# Mutating an antibody Fv against a Burkholderiales biotin attachment protein

Target, a biotin attachment protein from Burkholderiales (possibly one domain of it): MKSICAIVSGRVIQCLRLEGDQVQPGDEVLKIESMKMEIPVETEISGCIAKWLVKEGDDVQEGQVVAELS

Starting Fv: VH: EVQLVESGGGLVQPGGSLRLSCAASGFTDSFLRIHWVRQAPGKGLEWVAYINGNSGTIYYADSVKGRFTISADTSKNTAYLQMNSLRAEDTAVYYCARHEGNPGSGGSIIRGFAYWGQGTLVTVSS VL: DIQMTQSPSSLSASVGDRVTITCRASQSISNFLAWYQQKPGKAPKLLIYSASTLQSGVPSRFSGSRSGTDFTLTISSLQPEDFATYYCQQINPFVATFGQGTKVEIK

Computed backbone of the complex, before any changes:
């Protein structure tokens, strides 16, 4: 299973891609608010966003899996 | 071209049930991502529910939670809204809608509801 | 939960007028805001996404802007076909929140 993980702890501002979208390394996929900054999360791998495990408003921890890729 | 077609609207009494269908066609990808949005006569747009038929992701508006059930049959490219315990305030035109996605890299990804059906009228009245 | 506060609820204007409609988000939503036009008996039509990007086929007299949590739709020179109701919406893949709508009527 391929996955995308949060790079910092914070609150999810927005998932930027739809379940079903193709992504490439460097694509921004999620924004997190941490310490009043908007932190982009980029994917490091290619694939299809098969499922989001988080949504707007959720609290996430650094290293938490936020999306499954196929 | 992508098309969304709602069906199943009609007149029902309070406490009754009705099932709406949203048939999707013309998609080039295999993902069925459908929102239901309703509009009461003379009122604004109200989001109702969401399903991704492939991932199983489902969300409901609080106003319908426990009474409405969204489902999908990906082999038919069709989403369904089962509406139970209907109330007068559920009277509305029900649209299905879909976000325009971006399957590649680049700027802002989610582009709002680019695709809408023409709506189906549900009237809940004694 | 995000609330979208849209104003005014209605306005009257003449052909050629510059029209401005505002939408305020209750918290930061970055630029993830869309604008829709709806005419009576028709489904809404996407005009603008990402706060300021015109959807394909939308006339250039429509524009959008953002200042913090305040968003503005502007019609630079109102045309007869622009009399309609306009909605803002927080763009979200799962849960959508619409403003209450602004009806633009002929004066």
């Amino acid at each position: 299973m391929k996955s995308i993980c949060a790079i910092v702890s914070g609150r999810v501002i927005q998932c930027l891609r739809l379940e079903g979208d193709q992504v490439q390394p460097g694509d921004e996929v999620l924004k997190i608010e941490s310490m009043k900054m908007e932190i982009p999360v980029e994917t490091e791998i290619s694939g299809c966003i098969a499922k989001w495990l988080v949504k707007e408003g959720d609290d996430v921890q650094e290293g938490q899996v936020v999306a499954e890729l196929s | 071209e992508v098309q969304l077609v709602e069906s199943g609207g009609g007149l029902v009494q309070p406490g009754g049930s009705l099932r709406l269908s949203c048939a999707a066609s013309g998609f080039t990808d295999s993902f069925l991502r459908i929102h239901w949005v309703r509009q009461a006569p003379g009122k604004g747009l109200e989001w109702v529910a969401y399903i991704n038929g492939n991932s199983g992701t489902i969300y409901y508006a609080d106003s319908v939670k426990g009474r409405f059930t969204i489902s999908a049959d990906t082999s038919k490219n069709t989403a369904y809204l089962q509406m139970n315990s209907l109330r007068a305030e559920d009277t509305a035109v029900y649209y299905c809608a879909r976000h325009e996605g971006n399957p590649g890299s680049g700027g802002s990804i989610i582009r709002g509801f680019a695709y809408w059906g023409q709506g189906t009228l549900v009237t809940v009245s004694s | 939960d995000i609330q979208m506060t849209q104003s005014p609820s209605s306005l009257s204007a003449s052909v050629g007028d510059r029209v401005t409609i505002t939408c305020r988000a209750s918290q930061s939503i970055s630029n993830f805001l869309a604008w829709y036009q709806q005419k009576p008996g028709k489904a809404p039509k996407l005009l603008i996404y990402s706060a300021s990007t015109l959807q394909s086929g939308v006339p250039s007299r429509f524009s959008g802007s953002r200042s913090g949590t305040d968003f503005t739709l502007t019609i630079s020179s109102l045309q007869p076909e622009d009399f309609a109701t306009y909605y803002c919406q927080q763009i979200n893949p799962f849960v959508a929140t619409f403003g209450q709508g602004t009806k633009v009527e002929i004066k």

The site centers on the target's L16–E19 loop, flanked by Q14, C15 and the K51–E56 stretch. It offers hydrophobic surface at L16, L18 and W52, with charged side chains close by. Binder residues carry H: (heavy) or L: (light), target residues have no prefix, and numbering is sequential along each chain. All structures and binding effects here are computed, and none has been checked by experiment.

## CDR-H3 along L16 and L18

The first mutant combines H:H99L and L:V95T. H:H99 rests against L18, while L:V95 has no stable contact. Predicted binding is better than that of the starting design, so this becomes the running best.

H:L99 still sits on L18, L:T95 stays out of contact, and H:I109 comes off L16. Leucine plausibly suits a hydrophobic partner better than polar histidine does, though the two mutations are not tested separately.

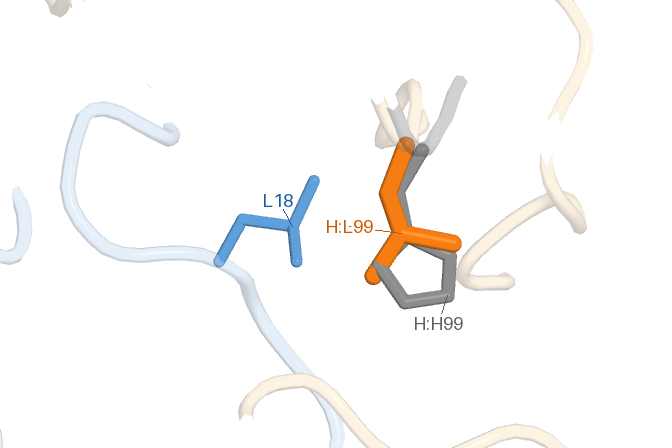
H:H99L beside L18, with the old side chain gray, the new one orange and target residues blue. Dashes in these pictures mark polar contacts in a single prediction; the text follows the consensus of the predictions, so the two can differ.

Next is H:I109G, where the isoleucine now has no lasting contact. Modelled affinity stands above that of the running best, and the mutation is kept. H:G109 forms a backbone-to-backbone hydrogen bond with L16, and H:F31 picks up A50. Dropping the branched side chain probably lets the main chain approach the target loop.

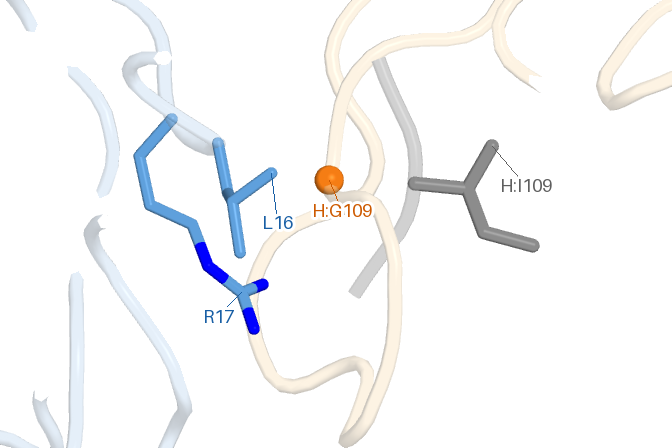
H:I109G with L16 and R17.

## The W52–K55 patch and the E19 region

H:G101L comes with L:F94D. The glycine grazes L18 and D21, and the phenylalanine lies against W52 and K55. Here's the takeaway: predicted binding deteriorates sharply. No reliable pose emerges. Putting a carboxylate against tryptophan could be costly, as could crowding the glycine's position.

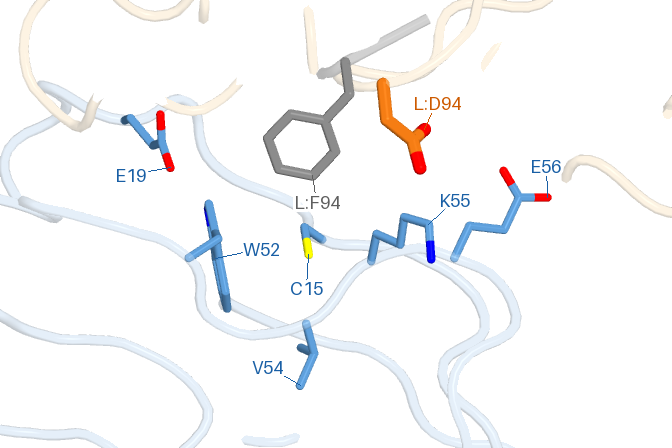
L:F94D laid onto the earlier pose, near C15, W52 and K55.

H:Y59L and H:S105N change a tyrosine resting on K55 and a serine whose backbone hydrogen-bonds to R17. The short version: binding is predicted to be worse.

H:L59 loses touch with the target, and H:N105 only brushes R17 and D27. H:F31 also leaves A50. New light-chain contacts with E38 and K31 apparently do not make up for these losses.

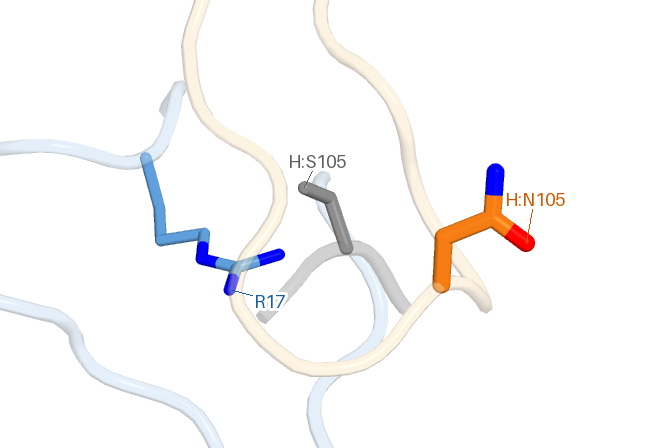
H:S105N beside R17.

Now take H:F31R with H:S55N. H:F31 covers E19, G20, C48 and A50, while H:S55 hydrogen-bonds to E19 and, through its backbone, to K51. With this pair included, the binder is expected to underperform the running best.

H:R31 keeps only G20. H:N55 bonds to E19 and the A50 backbone, but H:T57 loses its E19 bond. The reduced packing may outweigh the light chain's new bonds to E38.

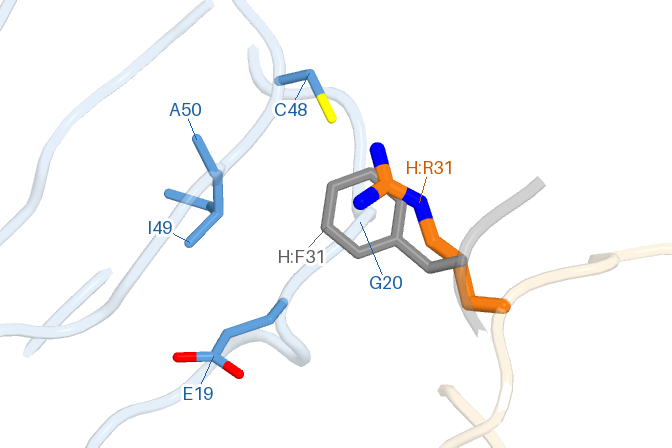
H:F31R with E19, G20, C48, I49 and A50.

H:G107W and L:F94W put tryptophans at a glycine whose backbone bonds to R17 and at the ring lying on W52 and K55. Computed binding is far worse than that of the running best. The complex has no dependable pose, so excess bulk at either position is only a guess.

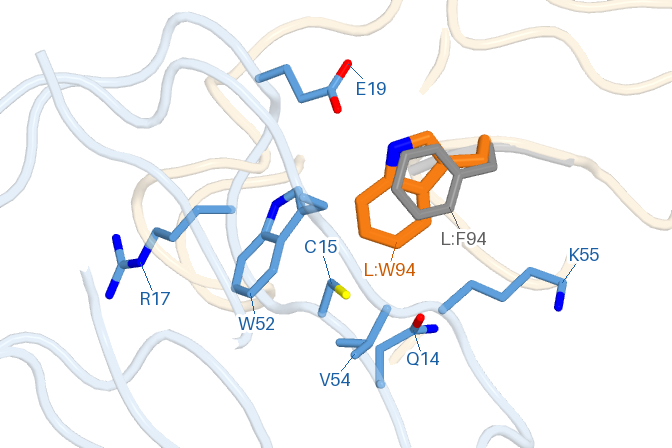
L:F94W overlaid on the earlier pose, near C15, W52 and K55.

H:F31N replaces the ring spanning E19, G20, C48 and A50, and L:N92L replaces an amide bonded to E56. Predicted affinity stands far below that of the running best. The Fv docks differently, with H:N31 off the target and L:L92 against M37. Losing an aromatic contact and a polar one together may unseat the original arrangement.

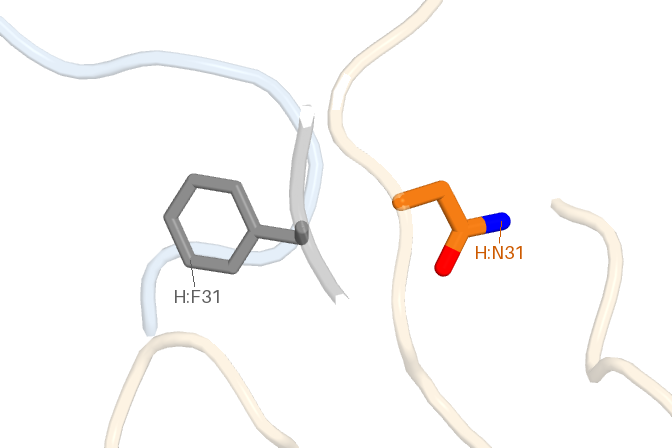
H:F31N with the old binder laid onto the new pose and no target residue close enough to draw.

## Hydrogen bonds to the L16–E19 loop

H:G107S and H:G109I replace glycines whose backbones bond to R17 and L16, respectively. The takeaway here: modelled binding deteriorates.

Both bonds fade to glancing contacts and H:F31 leaves A50, although H:G106 takes up R17 and L:S30 bonds to E38. Restoring isoleucine is the likelier cause, since the opposite change helps on its own.

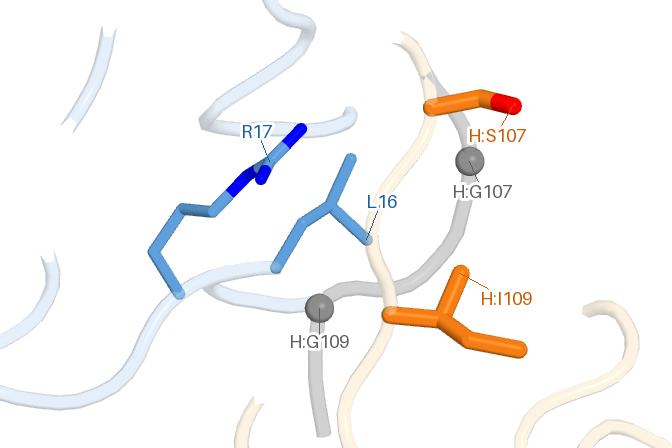
H:G107S and H:G109I with L16 and R17.

H:S55F, on its own, replaces the serine that bonds to E19 and K51 and also nestles against K51. In short, the prediction is worse binding.

H:F55 lies on E19, G20 and A50 but makes neither hydrogen bond, while H:F31 loses E19, C48 and A50. The two rings seem to compete for one surface, and added contacts from H:T57 and the light chain do not compensate.

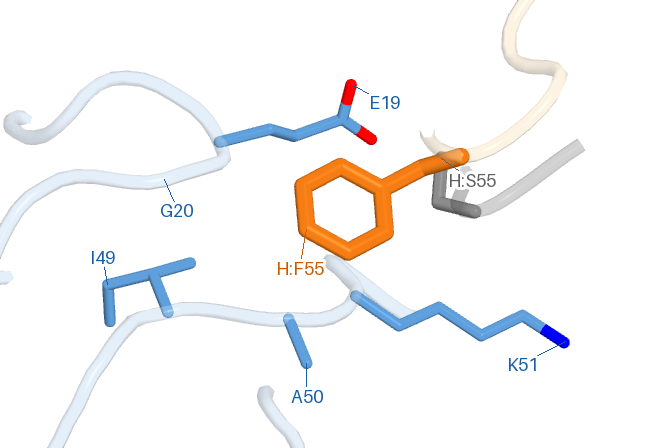
H:S55F with E19, G20, I49, A50 and K51.

H:Y59H and H:G107D alter the ring on K55 and the glycine bonded to R17. As long as both are included, the binder is expected to track the running best closely. Neither is carried forward.

H:H59 only skims K55. H:D107 trades the R17 bond for a salt bridge with K31, near the like-charged E28. Gains and losses may cancel, which suggests neither original contact is indispensable.

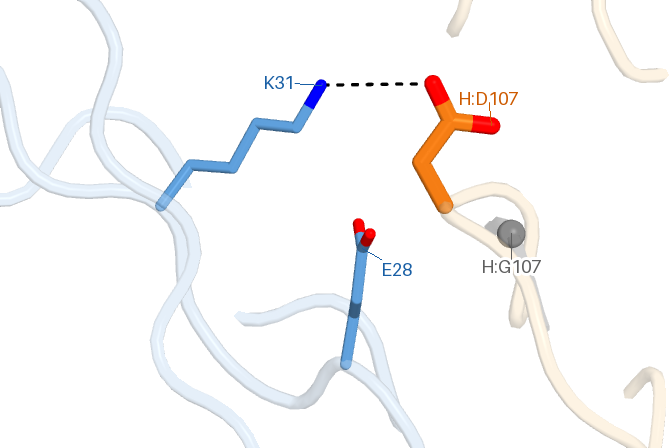
H:G107D with E28 and K31.

## Charged residues around the site

L:N92E changes just the asparagine that hydrogen-bonds to E56. Predicted binding is worse than that of the running best. The bond gives way to two neighboring carboxylates, and H:F31 slips off A50. Repulsion is the likely reason, along with the loss of the amide's hydrogen-bond donor.

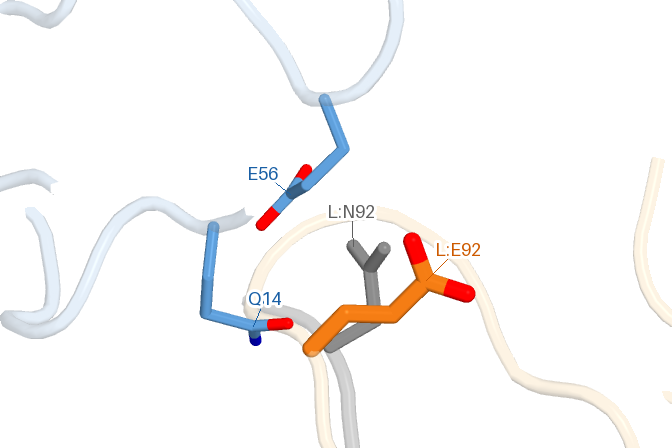
L:N92E with Q14 and E56.

H:R33E is paired with H:I110M. The arginine leans on L18 and bonds to the E19 backbone, and the isoleucine spans L16, R17 and L18. Computed affinity falls far below that of the running best, with no trustworthy pose. Glutamate cannot donate that hydrogen bond and would bring negative charge toward E19 and D21, but the methionine may also contribute.

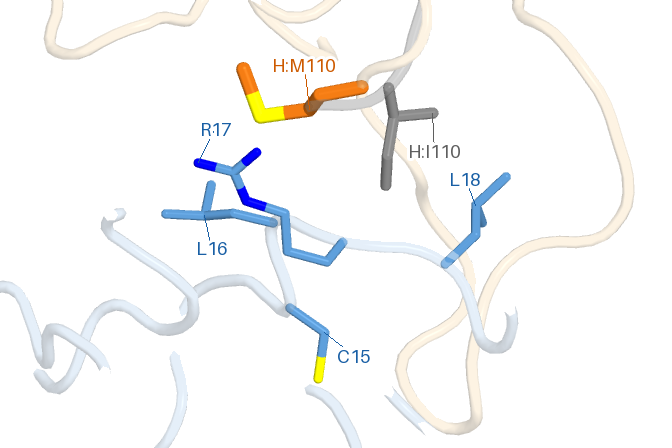
H:I110M with C15, L16, R17 and L18.

H:T57I and H:Y59R replace a threonine bonded to E19 and the tyrosine on K55. Here's the takeaway: predicted binding deteriorates badly. The pose is too uncertain to read contacts from. Chemically, isoleucine lacks the hydroxyl that E19 can pair with, and arginine could repel K55.

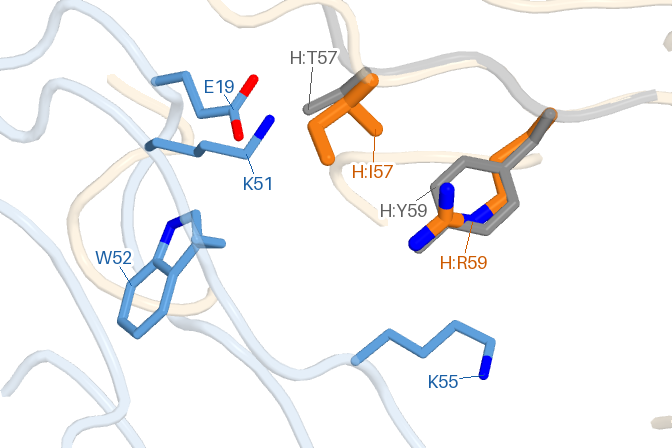
H:T57I and H:Y59R laid onto the earlier pose, with E19, K51, W52 and K55.

H:D29Y comes with L:S30D. H:D29 has no persistent contact, and L:S30 just reaches K31. The short version: binding is predicted to be better, and both mutations join the running best.

L:D30 forms a salt bridge with K31 despite having E38 nearby. H:R33 gains a salt bridge with D21, and H:N52 shifts its hydrogen bond to the backbone of E19. The new charge pairs are a plausible explanation. H:Y29 makes no stable contact, but an indirect contribution cannot be excluded.

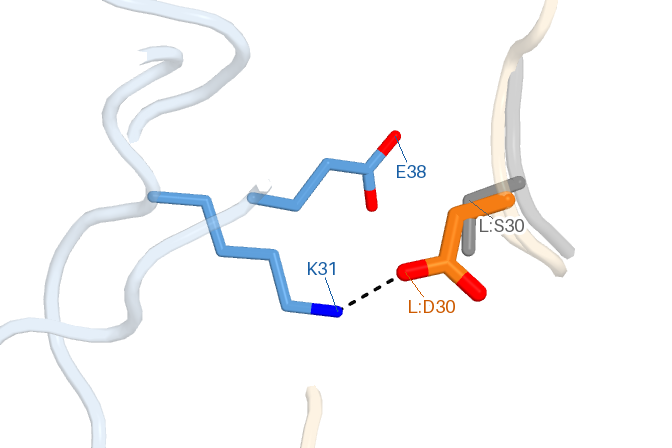
L:S30D with K31 and E38.

## CDR-H2 and the L18 contact

H:T57I and H:L99V change the threonine bonded to E19 and the leucine on L18. As long as this pair is included, the binder is expected to fall far short of the running best. No convincing pose is found. The missing hydroxyl, valine's shorter reach, or both could be responsible.

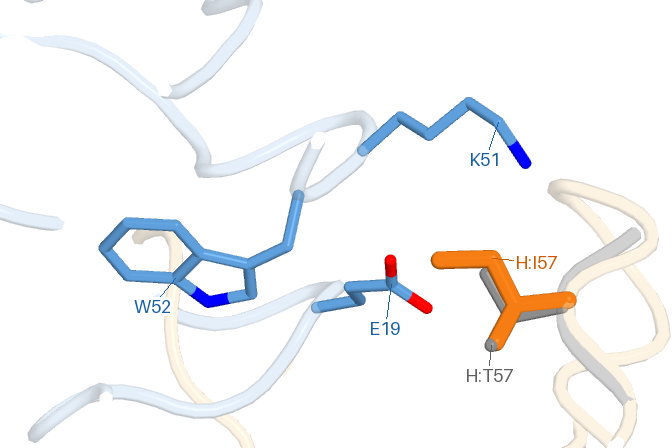
H:T57I overlaid on the earlier pose, with E19, K51 and W52.

Another mutant couples H:T57I, at that same E19 contact, with L:F32M, where the ring sits on Q14 and L16. Modelled binding is much worse than that of the running best.

H:I57 only grazes E19, K51 and W52, and L:M32 keeps just L16. H:N52 and H:S55 lose their bonds to the E19 backbone and K51, respectively. This suggests the CDR-H2 hydrogen bonds depend on one another, although H:T57I is never tested alone.

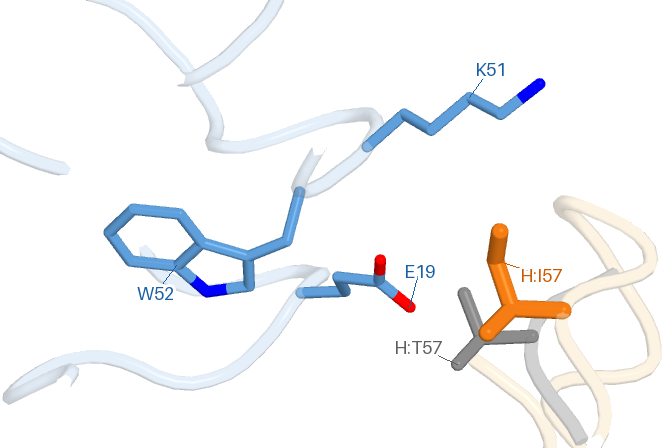
H:T57I with E19, K51 and W52.

H:L99F and L:D30N replace the leucine on L18 and the aspartate bridging to K31. Predicted affinity stands far below that of the running best.

H:F99 still meets L18, but the H:G109 bond to L16 and the L:P93 contact with C15 disappear. L:N30 bonds to E38 and gives up the salt bridge. The larger ring may displace neighboring loops, and the lost charge pair may add to the cost.

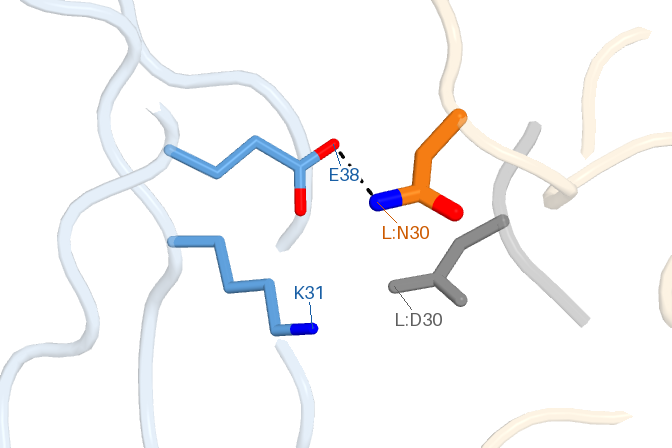
L:D30N with K31 and E38.

H:Y59I and H:L99M change the side chains resting on K55 and L18. The takeaway: computed binding deteriorates steeply. With no reliable pose, contacts cannot explain it. Both replacements are hydrophobic, so shape may matter at one or both positions.

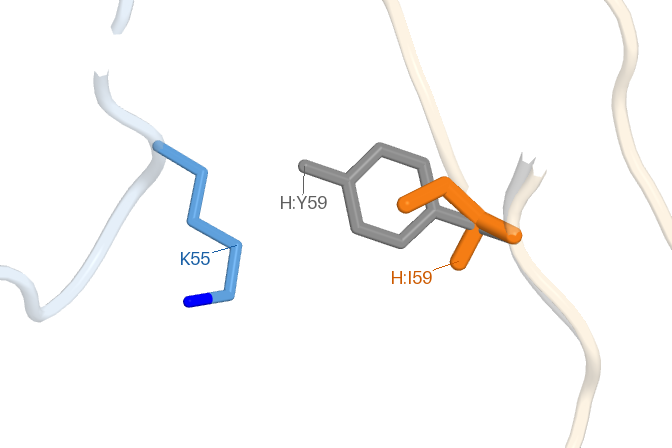
H:Y59I laid onto the earlier pose, beside K55.

## The whole interface

The overall best carries H:D29Y, H:H99L, H:I109G, L:S30D and L:V95T. It is predicted to bind far better than the start, with a confidently modelled interface.

Its sequence: VH: EVQLVESGGGLVQPGGSLRLSCAASGFTYSFLRIHWVRQAPGKGLEWVAYINGNSGTIYYADSVKGRFTISADTSKNTAYLQMNSLRAEDTAVYYCARLEGNPGSGGSGIRGFAYWGQGTLVTVSS VL: DIQMTQSPSSLSASVGDRVTITCRASQSIDNFLAWYQQKPGKAPKLLIYSASTLQSGVPSRFSGSRSGTDFTLTISSLQPEDFATYYCQQINPFTATFGQGTKVEIK

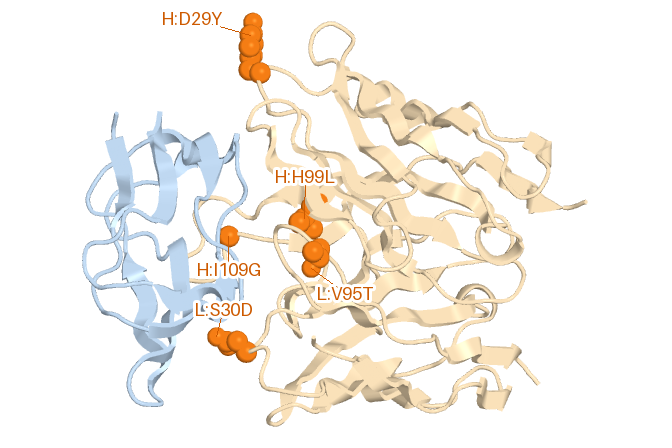
The final complex, with the target pale blue, the binder pale orange and side chains that differ from the start as orange spheres.

The predictions favor a binder that combines hydrophobic cover for L16 and L18 with hydrogen bonds along the same loop. H:L99, H:I110 and L:F32 supply the cover, and glycine at H:109 allows backbone pairing with L16. Around E19, they favor the small hydroxyl side chains of H:S55 and H:T57, plus a positive H:R33 reaching D21. At the edges, they favor aromatic H:F31 over G20, C48 and A50, aromatic L:F94 against W52, a neutral amide at L:92 facing E56, and probably an acid at L:30 facing K31.

They disfavor isoleucine at H:109, a bulky ring at H:55 and negative charge at L:92, each shown by a single mutation. Paired mutations argue more tentatively against removing the H:57 hydroxyl, reversing the H:33 charge, replacing the contacting phenylalanines, or swapping H:L99 for another hydrophobic shape. At H:59, tyrosine is the safest predicted choice, with histidine tolerated in one pairing.